# Side-chain changes in an antibody Fv modelled against molybdopterin-guanine dinucleotide biosynthesis protein A

An arginine projects from a β-strand of the target, bacterial molybdopterin-guanine dinucleotide biosynthesis protein A, offering both a positive charge and a long aliphatic stem. The starting antibody Fv meets it with its light variable domain (VL), while the heavy variable domain (VH) lies along a nearby strand and the end of a helix. All structures and binding effects described here are computed predictions rather than measurements.

Target sequence: MLKDIVAVEPLADHRLRLRFEDGAEGVVALPDLVPFEGVFDPLRDPEVFRQVRVNADLGCIEWPSGADLDGDVLYARITGAKLPEFALEHMASTR

Starting Fv: VH: EVQLVESGGGLVQPGGSLRLSCAASGFTFGYLYTHWVRQAPGKGLEWVGLINENTGYTIYDPKFQDRATISADNSKNTAYLQMNSLRAEDTAVYYCARTQLNSLQYWGQGTLVTVSS VL: DIQMTQSPSSLSASVGDRVTITCRASRDTRGYFNWYQQKPGKAPKVLIYYADLLLEGVPSRFSGSGSGTDYTLTISSLQPEDFATYYCLQTYSDPLTFGQGTKVEIK

Predicted starting complex, target first:
């Protein structure tokens, strides 16, 4: 069962500390998730990157630039929980 | 409140087998990776492998892959390490550990395996 | 496999000294790097995760730094309770690999 994201903390070097409602926590680097392109390109600027917030209604994290990342994908990356459609077996760094 | 407890260590003859247990309590659903790490007397830490307890997916250090099997029984909140074809060099304290914050944050006390005639 | 070369293998220092321990990885680990402390007869415990993030409850005299292949653990003012063996661990690539350890002895 996937759990909702409840906190995000922007860290140096485009890293994000994440906490989920079941107490799971982990740190991911944004470049390991998505390239700095399109809606994510403005996030190269640390000032823009730090404006991330949780959108509890949508279950995601989001930036004022319009970029967002799905909480379920983040949970699976941190915990290894299974997503309905995609395998997330490639990240050693959260293990 | 959160606890890991290893058991199943002891004296084993060369060529024998052993199954170690790692019983978990106080953990929630979000702590799905369980690792096995060993340490020979007076030596450093050595990673053996891991299991994703949700999916059953396992990864081993190649030097153990032919003779180690990691498994889990979620109804008992317990992970296992099966080691076969044991040798004197396998004498070590065996730890289980669980991931939080990109690191092995929770550890058991370890269980000693002695491989000797 | 990523080989981890930790140095020194051992050192002796006095209370109050600054202690520096280094690990070199054979390939870039992208900062996926932890530092552990182990006291005799005890399980290891994590001090630093993700290269430079201090685990909550760990004394601020511990710090981590580095990137790429070169990582450092620093104890700014050694205390008697810091007598222990320290290990680095890379978590970038399977298999996970520890450094060989650095034993810190108090003079």
């Amino acid at each position: 069962m996937l759990k909702d994201i409840v906190a995000v903390e922007p860290l140096a070097d485009h890293r994000l500390r994440l906490r989920f409602e079941d107490g799971a926590e982990g740190v991911v680097a944004l470049p390991d998730l998505v390239p700095f392109e399109g809606v994510f390109d403005p996030l190269r600027d640390p000032e823009v990157f730090r404006q991330v917030r949780v959108n509890a209604d949508l279950g995601c994290i989001e930036w004022p630039s319009g970029a967002d990342l799905d909480g379920d994908v983040l949970y699976a990356r941190i915990t290894g929980a299974k997503l309905p459609e995609f395998a997330l077996e490639h990240m050693a760094s959260t293990r | 409140e959160v606890q890991l407890v290893e058991s199943g260590g002891g004296l084993v003859q060369p060529g024998g087998s052993l199954r170690l247990s790692c019983a978990a309590s106080g953990f929630t659903f979000g702590y799905l990776y369980t690792h096995w790490v060993r340490q020979a007397p007076g030596k450093g830490l050595e990673w053996v492998g891991l299991i994703n307890e949700n999916t059953g997916y396992t990864i081993y250090d190649p030097k153990f892959q032919d003779r180690a099997t990691i498994s889990a029984d979620n109804s008992k909140n317990t992970a296992y390490l099966q080691m076969n074809s044991l040798r004197a060099e396998d004498t070590a304290v065996y730890y289980c550990a669980r991931t939080q914050l990109n690191s092995l944050q929770y550890w058991g006390q370890g269980t000693l395996v002695t491989v000797s005639s | 496999d990523i080989q981890m070369t930790q140095s020194p293998s051992s050192l002796s220092a006095s209370v109050g000294d600054r202690v520096t321990i280094t690990c070199r990885a054979s390939r870039d680990t992208r900062g996926y790097f932890n530092w552990y402390q182990q006291k005799p007869g005890k399980a290891p415990k994590v001090l630093i995760y993700y290269a430079d993030l201090l685990l909550e409850g760990v004394p601020s005299r511990f710090s981590g730094s580095g990137s790429g292949t070169d990582y450092t653990l620093t104890i700014s003012s050694l205390q008697p309770e810091d007598f222990a063996t320290y290990y680095c661990l890379q978590t970038y690539s399977d298999p996970l690999t520890f450094g060989q350890g650095t034993k810190v002895e108090i003079k």

Numbering is sequential along each chain, not by an antibody scheme. Binder residues are marked VH or VL, and unmarked residues belong to the target. Each mutant is made from and compared with the parent, the best design up to that point.

## The target's C-terminus and loops

The first mutant carries VL D94K, in CDR-L3, where the aspartate forms a salt bridge with the C-terminal Arg95. The change loosens the predicted grip on the target. The lysine finds no stable partner, and VH Tyr33 and VH Leu50 also lose their packing against Arg95. Reversing the charge probably releases the arginine from this whole cluster.

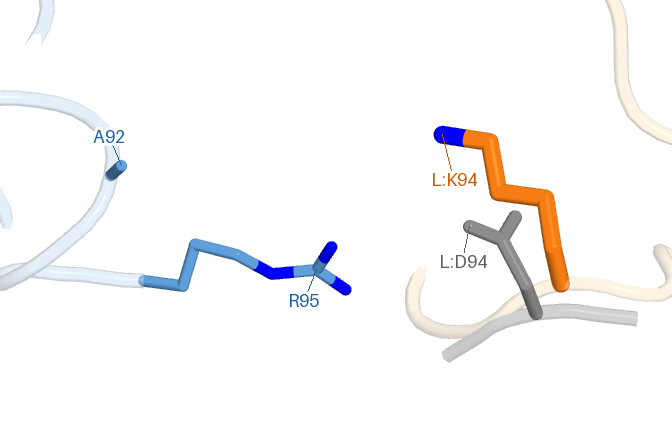
VL D94K is shown near Ala92 and Arg95, with the old side chain in gray, the new one in orange and target residues in blue. In every panel, a dashed line is a polar contact in that particular model; the description keeps to bonds found in a majority of the models.

VH N52R replaces a CDR-H2 asparagine that hydrogen-bonds to the backbone of Gly80. The computed verdict on binding is unfavorable. The arginine makes no lasting contact, and VH packing on Arg95 and Glu25 is lost. It is probably too long to serve a backbone group that a compact amide reaches.

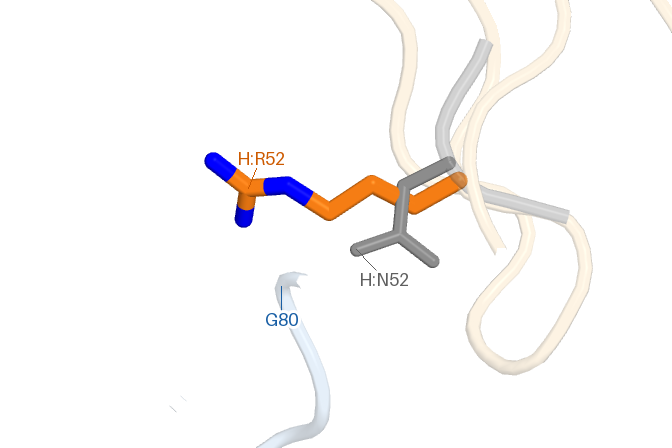
VH N52R is shown with Gly80.

In CDR-H1, VH T28A removes a threonine that hydrogen-bonds to the backbone of Asp22. This is predicted to destabilize binding. Alanine only grazes Asp22, and the missing hydroxyl is the likely cause.

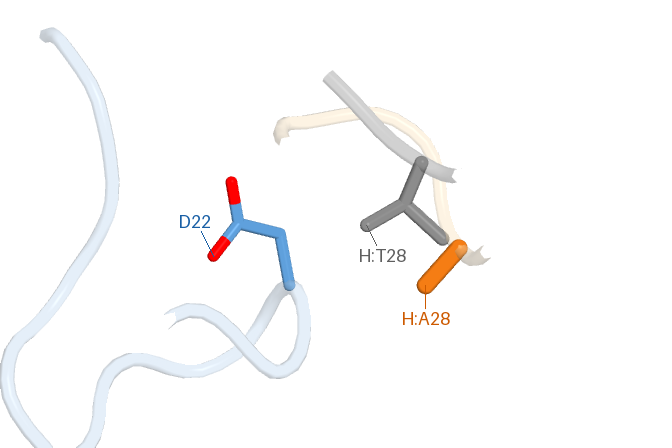
VH T28A is shown with Asp22.

## CDR-L2 and the strand surface

VL L53I changes the shape of a leucine that rests on Leu11, Arg15 and Val27. The mutant underperforms the parent in predicted binding. Isoleucine retains only Val27, and VH Leu101 comes away from Arg17. Although the two side chains are isomers, branching nearer the backbone appears to keep isoleucine from spanning the patch.

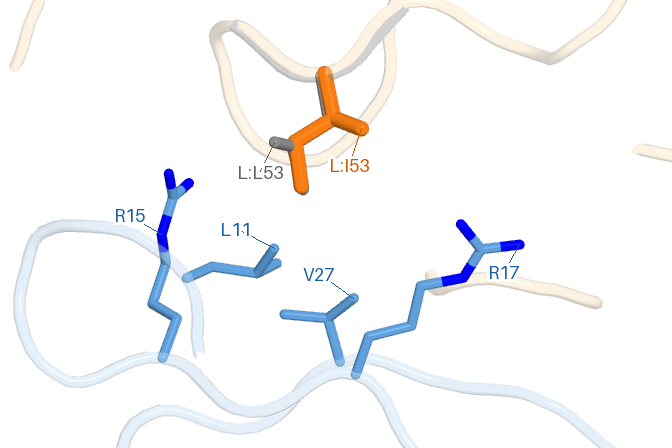
VL L53I is shown with Leu11, Arg15, Arg17 and Val27.

The next mutant combines VH Y57F with VL D52A. The tyrosine lightly brushes Glu89 and Arg95, and the aspartate is salt-bridged to Arg15. Predicted affinity is far lower. No reliable bound arrangement emerges, so new contacts cannot be read. Losing the salt bridge is the more plausible cause, but neither change is tested alone.

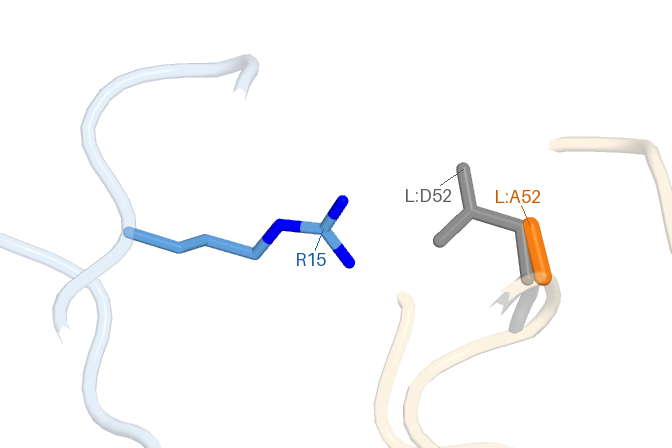
VL D52A is shown near Arg15, with the mutant laid onto the parent's pose.

## CDR-L3, CDR-L1 and the facing VH loops

VL Y92H exchanges a CDR-L3 tyrosine that scarcely reaches Ala92 for a smaller ring. Binding is predicted to be better, and this mutant becomes the parent. The histidine is just as marginal at the interface, so the contacts do not explain the gain.

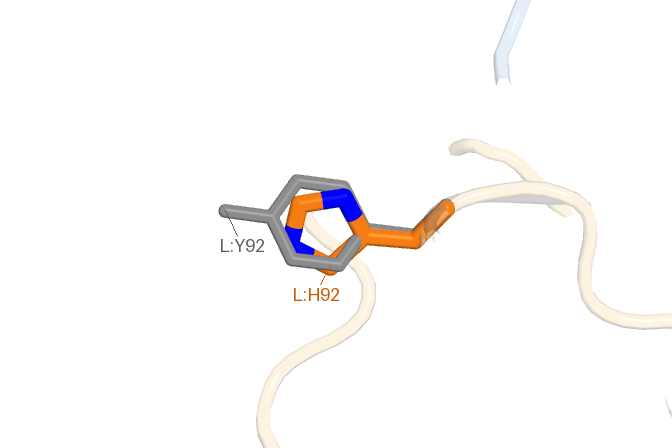
VL Y92H is shown with no target residue close enough to be drawn.

VH N52Q is then combined with VL G31Y/H92Y. In the parent, VH Asn52 bonds to the Gly80 backbone, VL Gly31 has no stable contact and VL His92 grazes Ala92. The modelled grip is greatly loosened. The complex cannot be placed with confidence. Undoing the favorable histidine may contribute, but this mutant cannot separate the three changes.

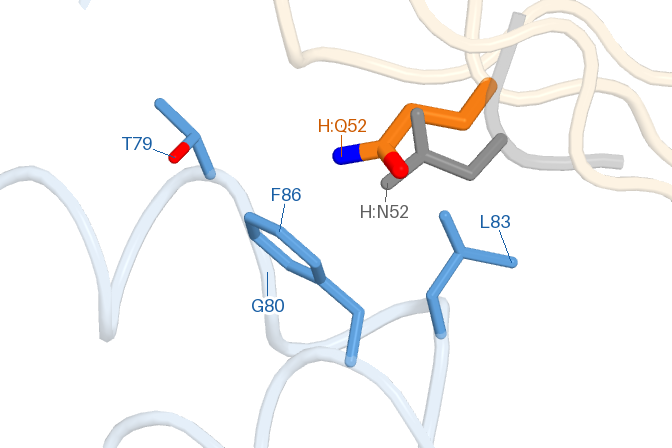
VH N52Q is shown with Thr79, Gly80, Leu83 and Phe86.

VL G31Y/Y32D alters adjacent CDR-L1 positions: the non-contacting glycine, and a tyrosine that hydrogen-bonds to Asp32 and lies against Ser93. The predicted effect on binding is roughly neutral, and the parent is retained. VL Tyr31 packs against Arg15 and Ala29, while VL Asp32 only brushes Ser93. VL Tyr50 adds packing on Val28 and a hydrogen bond to the Ala29 backbone. These gains may offset the loss of the original ring's contacts.

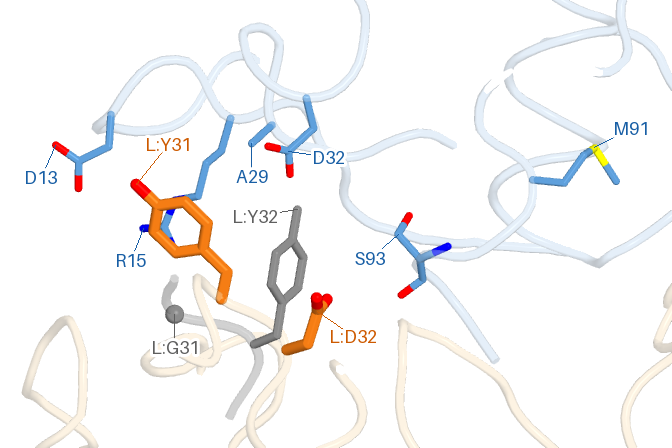
VL G31Y/Y32D is shown with Asp13, Arg15, Ala29, Asp32, Met91 and Ser93.

Another mutant pairs VL G31Y with VH Y33P, which removes a CDR-H1 ring lying on Thr79, Gly80 and Arg95. The pair is predicted to be strongly destabilizing for binding. The proline just reaches Thr79 and Thr94, and VL Tyr31 has no settled contact. VH Asn52 gains a bond to the Thr79 backbone and VL Leu96 meets Arg95, apparently without compensating. Either change could be responsible.

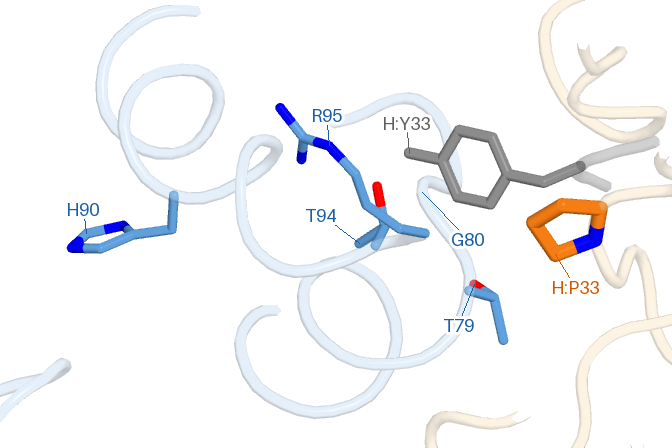
VH Y33P is shown with Thr79, Gly80, His90, Thr94 and Arg95.

VL G31Y is next made alone, at a glycine that holds no target residue. In predicted binding it falls far behind the parent. The tyrosine merely skims Asp13. This change could therefore account for much of the loss in the other poorly performing mutants that contain it. Its tolerance alongside VL Y32D suggests that the loop accommodates a ring here only when the neighboring ring is removed.

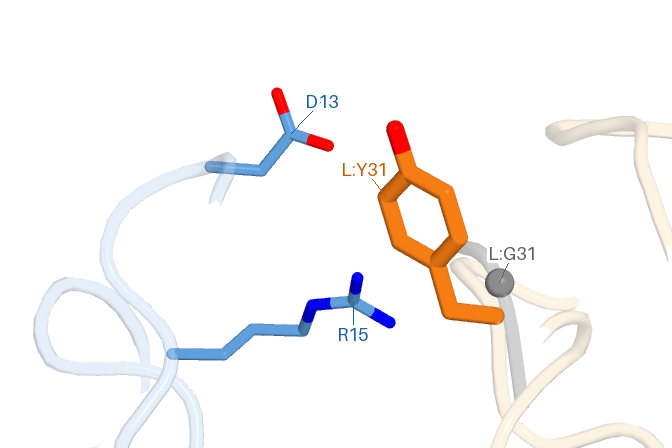
VL G31Y is shown with Asp13 and Arg15.

## The helix end and the CDR-H3 strand contact

VH N52Q, also made alone, lengthens the amide that bonds to the Gly80 backbone. Computed affinity is lower. The glutamine bonds to the Thr79 backbone instead, and VH Tyr33 leaves Gly80, although VH Tyr31 gains Tyr75 and Ala81 and VH Leu32 gains Ala24. In this parent, the extra methylene seems to shift the loop contacts at a net cost.

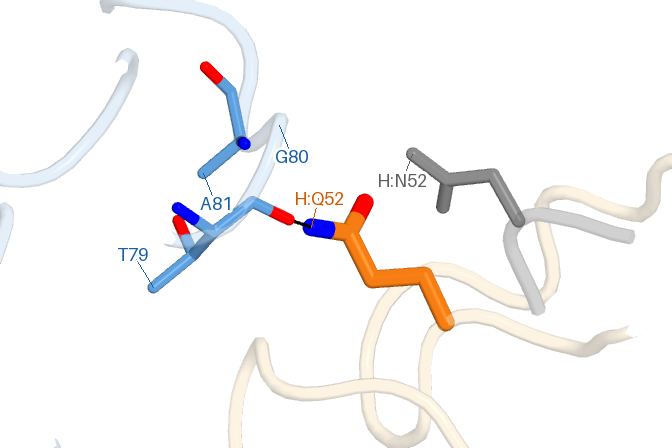
VH N52Q is shown with Thr79, Gly80 and Ala81.

VH N52Q/Q100N is combined with VL Y32D. In the parent, VH Asn52 and VH Gln100 bond to the backbones of Gly80 and Gly23, respectively, and VL Tyr32 contacts Asp32 and Ser93. The prediction is better binding, and the triple mutant becomes the parent.

The Fv shifts on the target. VH Asn100 bonds to the backbone at Gly23 and Glu25 and packs against Ala24 and Glu25, while VH Gln52 grazes Thr79 and VL Asp32 has no stable contact. VH Tyr31 gains Tyr75, VH Leu32 gains Ala24, and VH Tyr33 bonds to the Thr79 backbone. The shorter CDR-H3 amide may let VH sit closer to the strand, but the gain can be credited only to the combination.

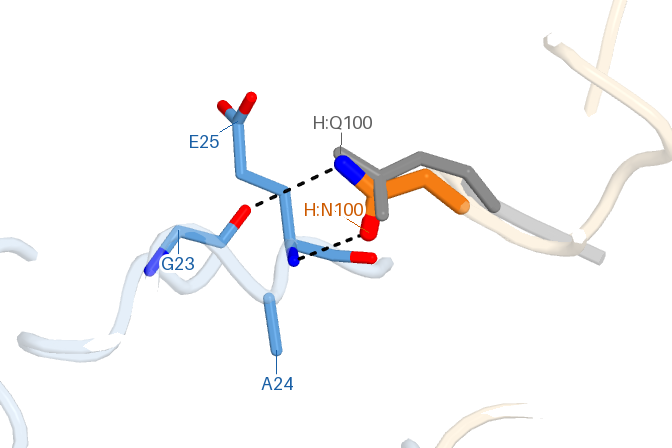
VH Q100N is shown with Gly23, Ala24 and Glu25.

## Charged residues on the VL side

VL D52F replaces the aspartate that pairs with Arg15 and also lies near the like-charged Asp13. The predicted hold on the target is much weakened. No dependable pose is obtained. The salt bridge probably matters more than any repulsion from Asp13, in keeping with the earlier mutant containing VL D52A.

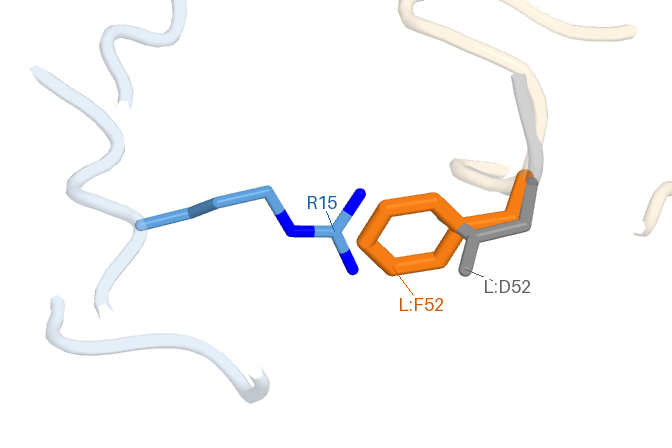
VL D52F is shown near Arg15, with the mutant laid onto the parent's pose.

VH Y57I is joined by VL R30K/Y49T. VH Tyr57 has no stable contact in this parent, VL Arg30 is salt-bridged to Asp32, and the framework residue VL Tyr49 hydrogen-bonds to Arg17. The computed verdict on binding is strongly unfavorable. None of the new side chains engages the target steadily, and the Fv moves. VH Asn102 loses Gly26 and Val27, while VH Leu101 and VL Tyr50 pick up contacts there. Lysine keeps the charge but lacks arginine's reach and forked head, and threonine is much shorter than tyrosine, so the loss may reflect both polar anchors giving way.

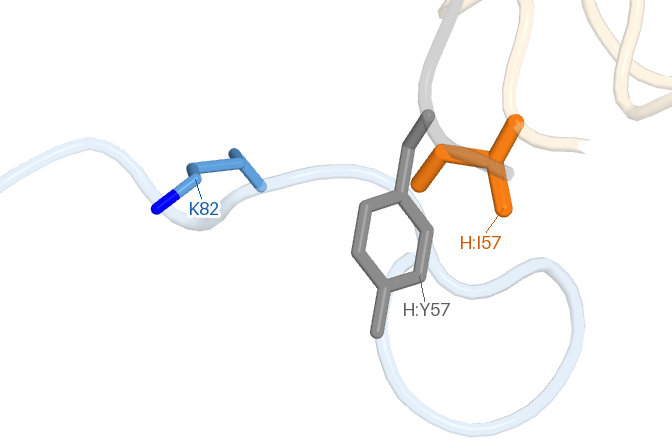
VH Y57I is shown with Lys82.

## Packing across CDR-H1 and CDR-H3

VH Y31W/Y33D/Y57R changes three tyrosines. VH Tyr31 lies on Tyr75 and Thr79, VH Tyr33 packs against Thr79 and bonds to its backbone, and VH Tyr57 has no settled partner. The set is predicted to destabilize binding severely. The tryptophan's main chain bonds to Tyr75, the aspartate hardly reaches Thr79, and the arginine stays free. VH Asn100 also loses its bond to Gly23. Reduced packing on the helix end is a likely cause, though no single change is isolated.

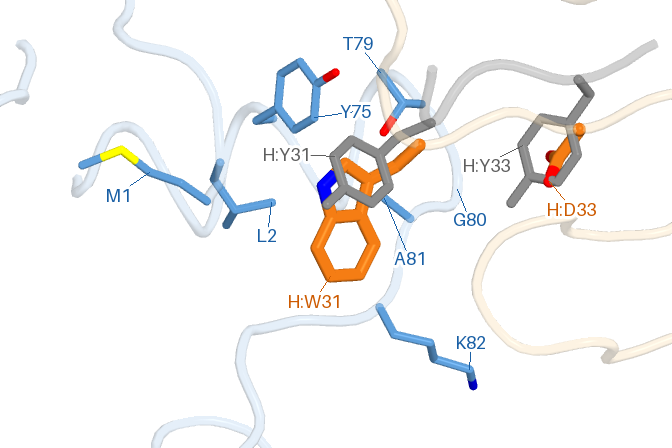
VH Y31W/Y33D is shown with Met1, Leu2, Tyr75, Thr79, Gly80, Ala81 and Lys82.

VH Y57F/L101A is combined with VL L53I. VH Tyr57 is out of steady contact, VH Leu101 packs on Glu25 and pairs with it backbone to backbone, and VL Leu53 covers Leu11 and Val27. The mutant underperforms the parent by a wide predicted margin. The alanine preserves both interactions with Glu25, but the isoleucine again misses Leu11. VH Leu32 and VH Asn100 lose Ala24, and VH Tyr33 loses its bond to Thr79. VL L53I probably contributes, and the smaller CDR-H3 side chain may leave neighboring residues less well supported.

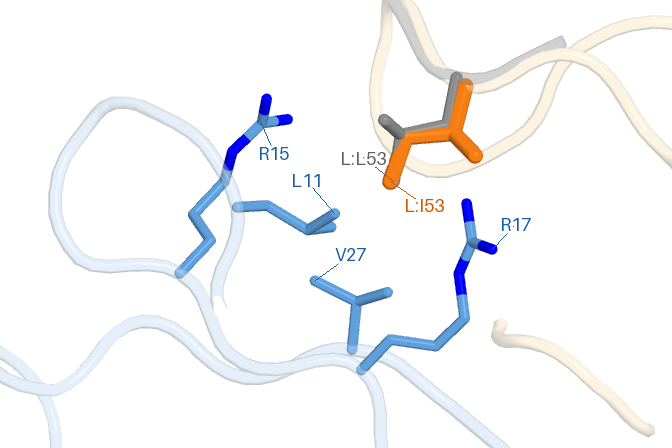
VL L53I is shown with Leu11, Arg15, Arg17 and Val27.

VH Y31W/N100T replaces the ring on Tyr75 and Thr79, along with the amide that lies along Gly23, Ala24 and Glu25. Predicted affinity drops sharply. The tryptophan packs against Tyr75 and Ala81, whereas the threonine only brushes Glu25. Loss of the amide's hydrogen bonds to the backbone is the readiest explanation, but a cost from tryptophan cannot be excluded.

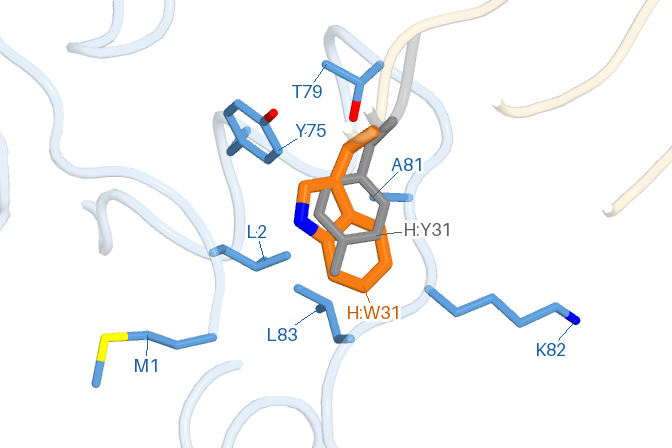
VH Y31W is shown with Met1, Leu2, Tyr75, Thr79, Ala81, Lys82 and Leu83.

VH Y33P is paired with VL L55M. The tyrosine packs on Thr79 and bonds to its backbone, and the CDR-L2 leucine has no stable contact. Binding is predicted to be better, and this mutant becomes the parent. The proline only grazes Thr79 and the methionine stays out of steady contact, but VH Gln52 now bonds to the backbones of Gly80 and Lys82 and packs on Ala81. Removing the ring may let the glutamine reach this loop, although a contribution from VL L55M is possible. The earlier proline mutant differed in having VH Asn52 and the costly VL G31Y.

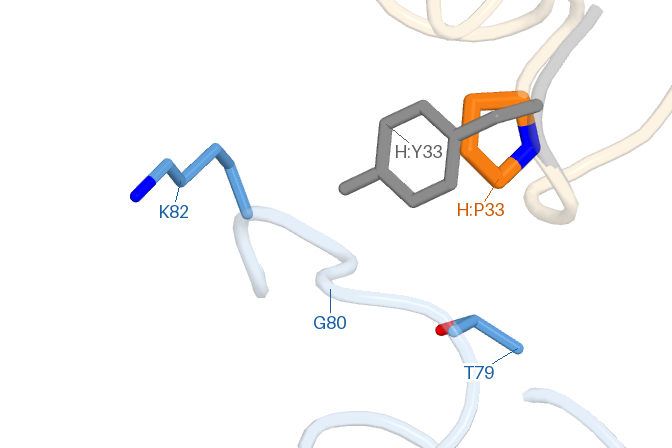
VH Y33P is shown with Thr79, Gly80 and Lys82.

## The resulting interface

This last parent is the best design overall, carrying VH Y33P/N52Q/Q100N and VL Y32D/L55M/Y92H. It is predicted to bind far better than the starting Fv, and its interface is modelled with confidence.

Final Fv: VH: EVQLVESGGGLVQPGGSLRLSCAASGFTFGYLPTHWVRQAPGKGLEWVGLIQENTGYTIYDPKFQDRATISADNSKNTAYLQMNSLRAEDTAVYYCARTNLNSLQYWGQGTLVTVSS VL: DIQMTQSPSSLSASVGDRVTITCRASRDTRGDFNWYQQKPGKAPKVLIYYADLLMEGVPSRFSGSGSGTDYTLTISSLQPEDFATYYCLQTHSDPLTFGQGTKVEIK

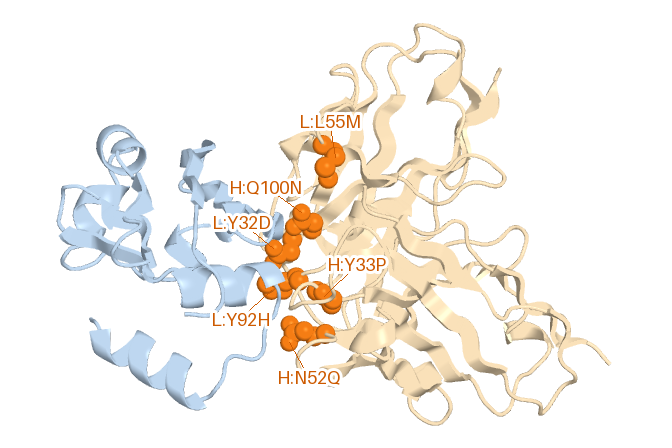
The final complex is shown with the target in pale blue, the binder in pale orange and the side chains that differ from the start as orange spheres.

On the VL side, the predictions favor an aspartate at VL 52 for Arg15, with VL Tyr50 resting on Arg15 and Val27, and a leucine at VL 53 to bridge Leu11 and Val27. They also support keeping VL Arg30 opposite Asp32 and VL Tyr49 opposite Arg17, although these two are tested only together.

On the VH side, the modelled interface relies heavily on exposed target backbone. VH Asn100, VH Leu101 and VH Asn102 follow the strand from Gly23 to Val27, using short amides and main-chain pairing. VH Tyr31 covers Leu2, Tyr75, Thr79 and Ala81, and VH Leu32 spans Ala24 and Thr79. The Gly80–Lys82 loop suits an amide at VH 52, with glutamine fitting best beside VH Pro33, while VH Tyr57 packs on Lys82. The early contacts with Asp22 and Arg95 appear to matter in the starting pose but are not among those of the final interface.

The predictions argue against removing the charge at VL 52, isoleucine at VL 53, arginine at VH 52, and tyrosine at VL 31 beside VL Tyr32. They favor judging neighboring changes together, since a side chain that is costly in one parent can fit once its surroundings change.